Editing a minibinder against a DUF4375 protein

The target was a DUF4375 domain-containing protein from a Chloroflexota bacterium. Its binding site combined helices, strands and loops, with exposed aromatic side chains set among many acidic ones.

Target sequence: MSEQPNQDRVAALLKDALDGDLAHIDELRRASQEQLHLAGQALGGELTFGRMTVLRVLRDWRDGKLTNEQVHWWALLMFVGAFPEEWTPYGWRSHFSSQSIQVDYSDDEDVNDIVFELKDLGDFDDEGRIAAEVDNMIRQLSDS

Starting binder, a helical chain of 76 residues: GTPEEIIEIGKKAIKFAKENEQALINADDPSILEALFEVVDDLNNVAHVHKSKEAYALMRELEYRLVKIRRKSRKK

The binder's second helix lay against target F96 and F124, while its third crossed F79 and F116. Below, residues numbered up to 75 belong to the binder, and higher ones to the target.

Every structure and effect on binding described here came from computation, not experiment. Each trial edited the reference, meaning the best design so far, and was compared with it.

Trial 1 combined N44Y and H48V in the second helix. N44 had grazed target Y90 and R93, while H48 had touched Y90 and F124 and hydrogen-bonded to D123. Predicted affinity decreased sharply. The variant could not be placed reliably on the target, leaving the cause unclear.

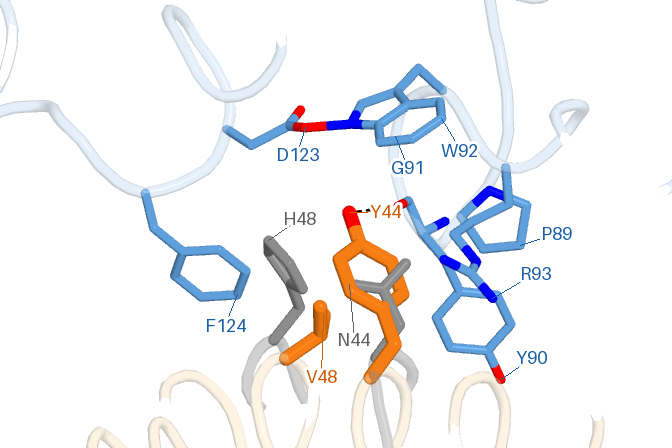
N44Y and H48V near target Y90, R93, D123 and F124, with old side chains gray, new ones orange and target residues blue. The close-ups each come from a single predicted structure, whose polar contacts are dashed; only those that persist from model to model count as bonds in the text.

Trial 2 paired D41P, where aspartate had skimmed target H95, with H48Y, replacing the histidine bonded to D123. The pair was predicted to diminish binding. P41 met F96, and Y48 bonded to the F124 backbone instead of D123. Either that exchange or proline's tendency to disrupt helices could have been responsible.

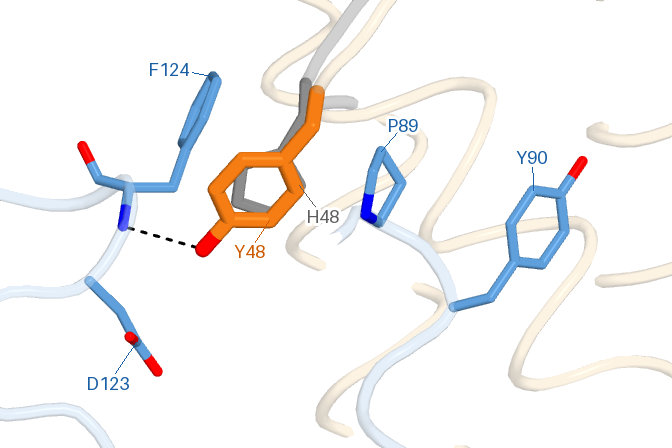
H48Y beside target Y90, D123 and F124.

Trial 3 made the single edit R74W near the end of the third helix, where arginine had hydrogen-bonded to target Q99. Predicted affinity increased greatly, and this became the reference. W74 rested against Q99 and Q102, and the binder shifted, bringing its V40 and D41 onto target F96. The broad indole ring probably favored a better seating of both helices.

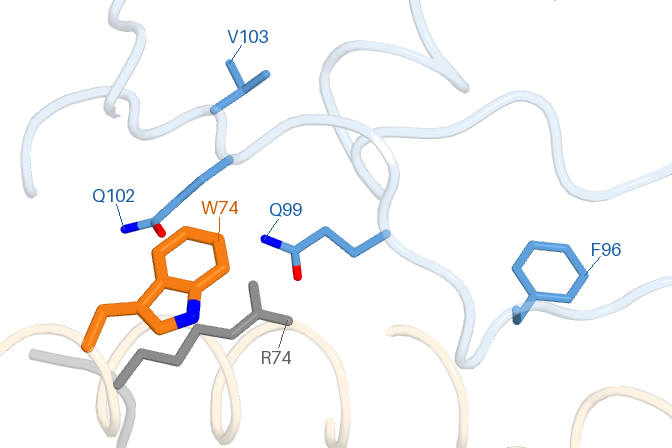
R74W with target Q99, Q102 and V103.

Trial 4 tried F37S and R71F. F37 had covered target F96 and S97, while R71 had formed a salt bridge with D104 and bonded to the backbone of M78, F79 and V103. Predicted affinity was essentially unchanged, so the reference stayed. In a shifted pose, S37 still touched F96, and F71 lay against D104, Y105, S106 and N112. New packing may have offset the lost polar bonds.

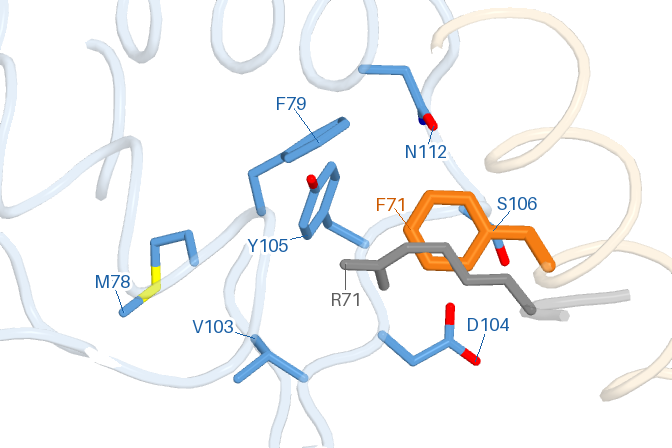
R71F among target D104, Y105, S106 and N112.

Trial 5 introduced F37W, at the ring touching target F96 and S97, and M59F, at a third-helix methionine that by then had no consistent partner. Together they were predicted to boost binding, and both were kept. W37 retained those neighbors, and F59 also reached F96, plausibly enclosing that loop's greasy ring more fully.

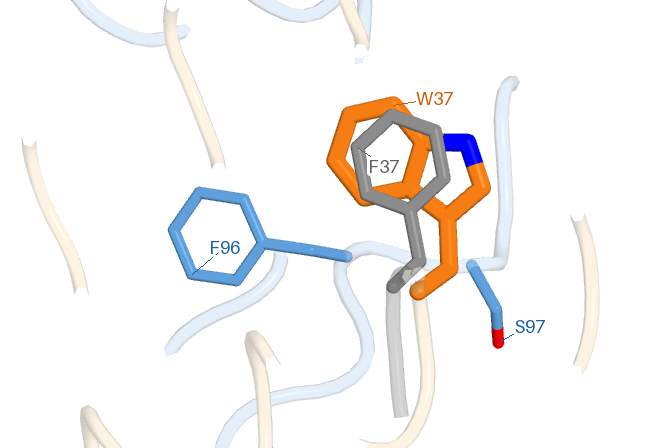
F37W against target F96 and S97.

Trial 6 combined N45D and K68S. N45 had only brushed target W92 and R93, and K68 had no lasting contact. Predicted affinity increased, and both edits entered the reference. D45 hydrogen-bonded to W92 and S94 on a target strand, while S68 remained unengaged. A carboxylate accepts hydrogen bonds well, which offered a likely explanation, although neither edit was tested alone.

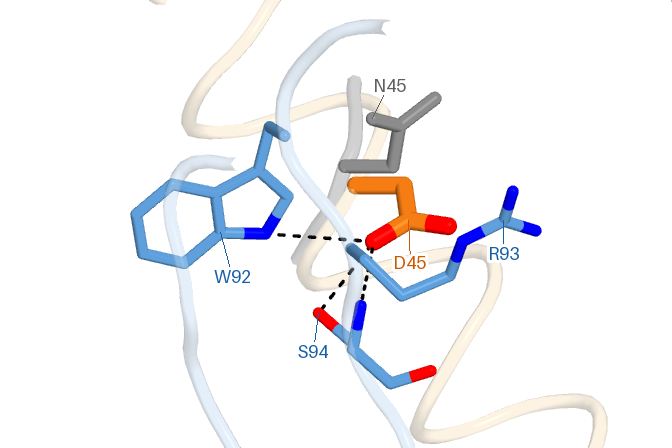
N45D near target W92, R93 and S94.

Trial 7 made R71N and K75R. Both original residues had formed salt bridges with target D104, and R71 had also bonded to N112 and nearby backbone. The edits were predicted to diminish binding. Both replacements bonded to the Y105 backbone, and R75 paired with D107, apparently too little to replace the long arginine's network.

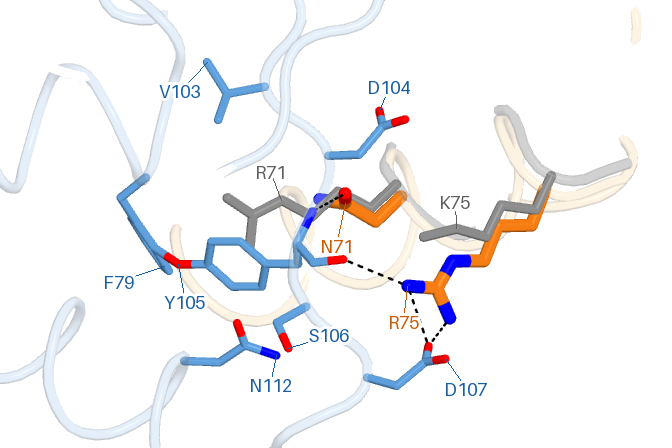
R71N and K75R with target D104, Y105 and D107.

Trial 8 tested Y56H in the third helix, where tyrosine had hydrogen-bonded to target D120 and D123 and leaned on F124. Predicted affinity stayed about level, and the edit was not adopted. Histidine kept the D123 bond and F124 contact, suggesting that the link to D120 was dispensable.

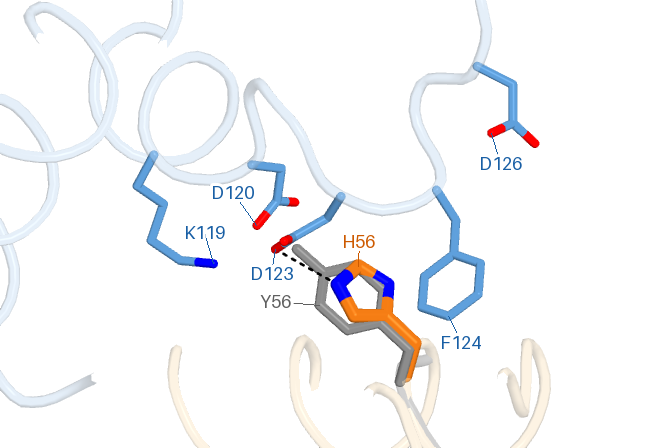
Y56H beside target D120, D123 and F124.

Trial 9 reversed an earlier edit with W37F, shrinking the ring that lay on target F96 and S97. Predicted affinity decreased. Phenylalanine touched the same residues, but binder D41 lost its bonds to S97, and N44 left F96. This isolated a benefit of tryptophan, perhaps in holding the target loop against the second helix.

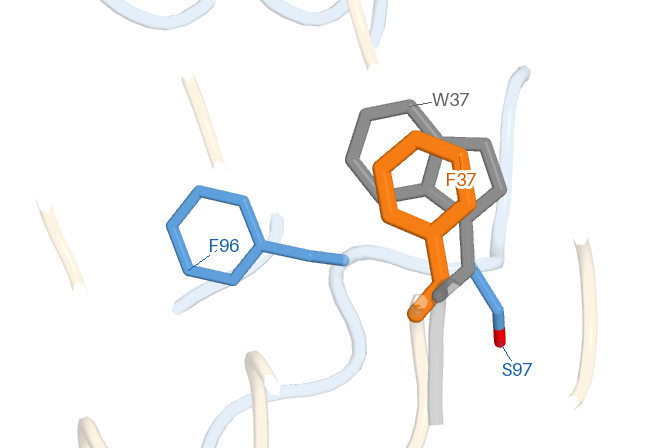
W37F next to target F96 and S97.

Trial 10 joined K51Q, at a loop lysine just reaching target F124, with E63F, at a glutamate that had touched F79 and V80 and formed a salt bridge with K119. The result was a decrease in predicted affinity. Q51 stayed peripheral, while F63 added contacts with target L76, F96 and F116. The extra hydrophobic contact may not have repaid the lost charge pair.

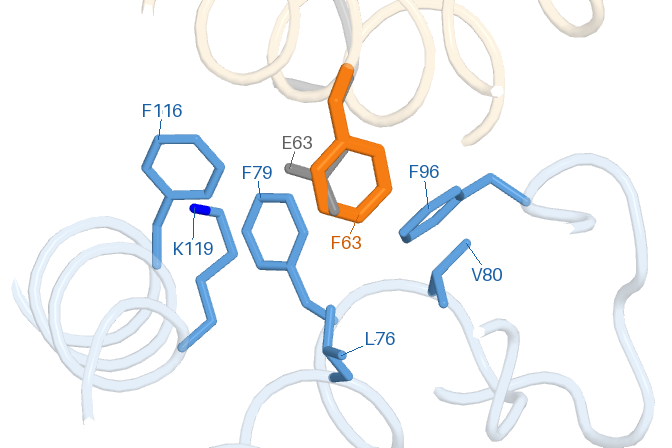
E63F among target F79, V80, F96, F116 and K119.

Trial 11 brought E38Q and V40Y to the second helix. E38 had scarcely met target S97, whereas V40 had sat against F96. This combination was predicted to diminish binding. Q38 found no stable partner, Y40 only grazed S94 and F96, and neighboring D41 lost contacts with both. Tyrosine was possibly too bulky for that space.

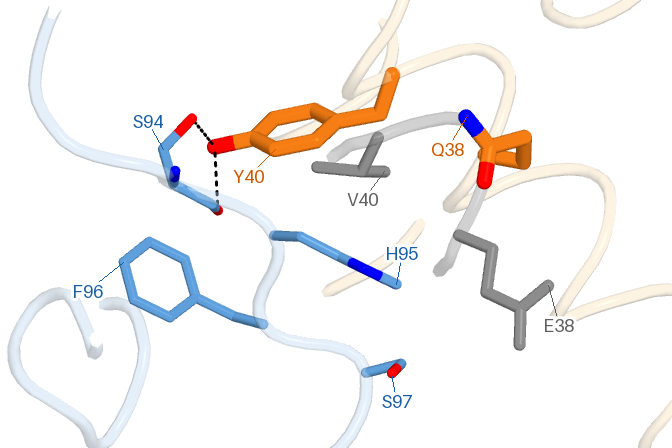
V40Y and E38Q near target S94, F96 and S97.

Trial 12 combined H48R and W74I. H48 had touched target W92 and bonded to D123, while W74 had covered Q102 and V103. Predicted affinity decreased steeply. R48 gained a salt bridge to E85 but lost D123, and I74 hardly reached Q102. Losing the broad ring probably mattered, though the histidine edit could also have contributed.

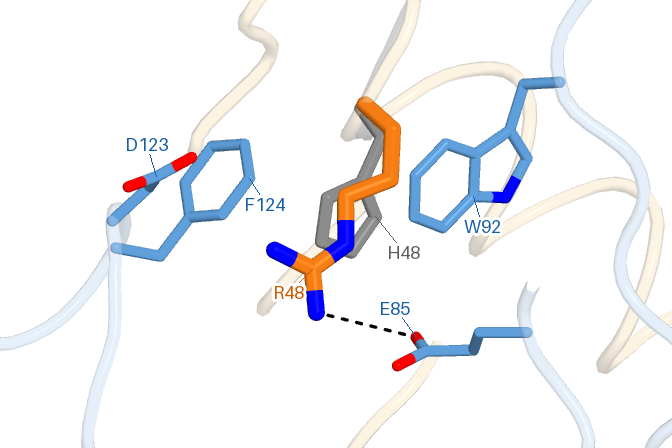
H48R with target E85, W92, D123 and F124.

Trial 13 replaced adjacent arginines through R70Y and R71L. R70 had bonded to target Q99 and the V80 backbone, and R71 to D104, N112 and nearby backbone. The pair was predicted to diminish binding severely. No dependable bound arrangement emerged, so the loss of those polar bonds was only a plausible cause.

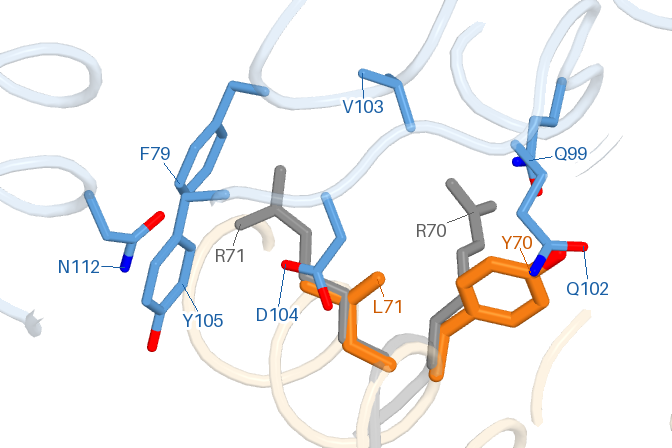
R70Y and R71L laid onto the earlier design's pose, near target F79, Q99, D104 and N112.

Trial 14 tried Y56V and R70K. Y56 had engaged target D120, D123 and F124, and R70 had held V80 and Q99. Predicted affinity decreased. Lysine preserved the arginine's contacts, but valine kept only F124. Given histidine's earlier tolerance at position 56, the missing D123 bond or ring was the likelier cause.

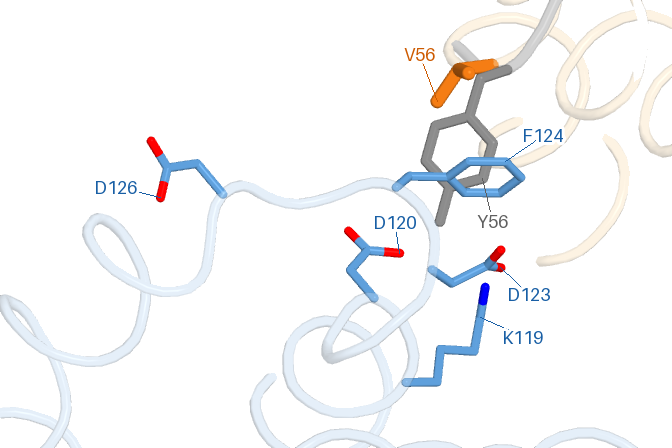
Y56V near target D120, D123 and F124.

Trial 15 paired D45N with Y64F. D45 had bonded to target W92 and S94, while Y64 had rested on F79 and F116 and bonded to E109, N112 and D113. These edits were predicted to diminish binding. N45 bonded only to the W92 backbone, and F64 kept the packing without the hydrogen bonds. The missing carboxylate, hydroxyl or both could explain the result.

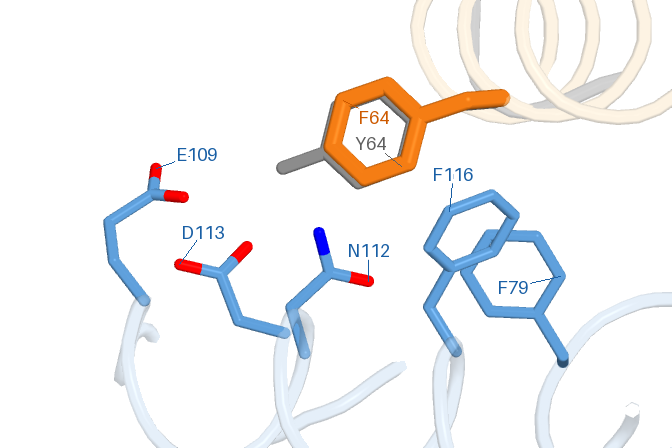
Y64F among target F79, E109, N112, D113 and F116.

Trial 16 made V40I, at the valine against target F96, and Y64N, at the tyrosine spanning F79, F116 and their polar neighbors. A large decrease in predicted affinity followed. I40 made no persistent contact, and N64 touched only F116. Removing both ring and hydroxyl was probably costly, and isoleucine may also have crowded the target loop.

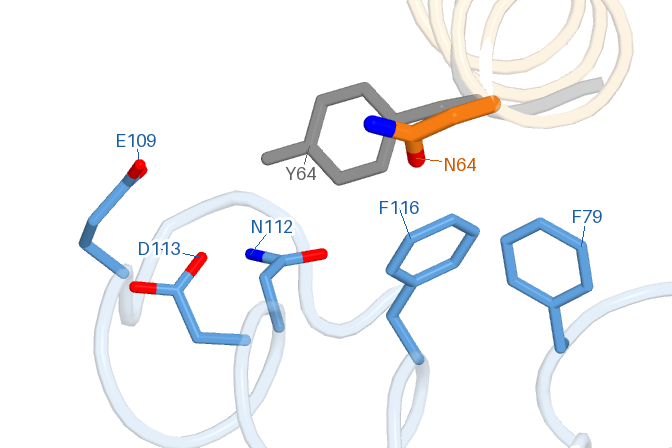
Y64N with target F79, E109, N112, D113 and F116.

The best design overall was the reference from trial 6, carrying F37W, N45D, M59F, K68S and R74W. Its predicted affinity was far above that of the start, and its interface was modelled with confidence.

Final sequence: GTPEEIIEIGKKAIKFAKENEQALINADDPSILEALWEVVDDLNDVAHVHKSKEAYALFRELEYRLVSIRRKSWKK

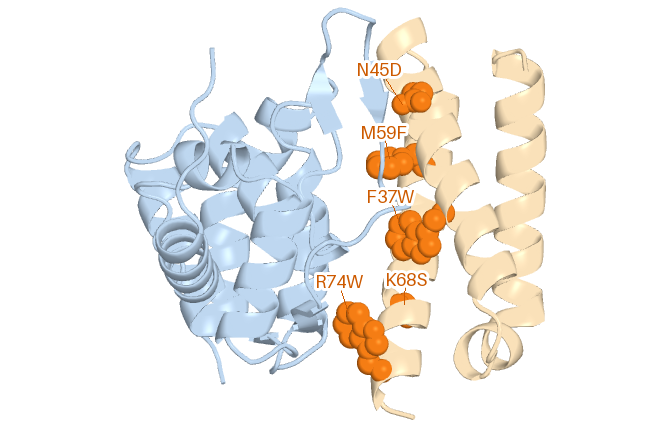
The final complex, with the target pale blue, the binder pale orange and side chains that differ from the start as orange spheres.

For this target, the predictions favored tryptophan at binder position 74, against target Q102 and V103, and at 37, against F96 and S97. Single edits supported both. Binder F59 and a compact V40 completed the hydrophobic surroundings of target F96.

They also favored well-matched polar groups, though this evidence came mostly from paired edits. The binder did best with D45 facing target W92 and S94, H48 and a hydrogen-bonding ring at 56 facing D123, and E63 opposite K119. Y64 supplied both a ring and a hydroxyl, while R71 reached D104 and nearby backbone, although phenylalanine there was tolerated alongside F37S. The predictions argued against proline within the second helix, larger residues at 40, small replacements for the rings at 56, 64 and 74, and exchanging the charge at 63 for hydrophobic bulk.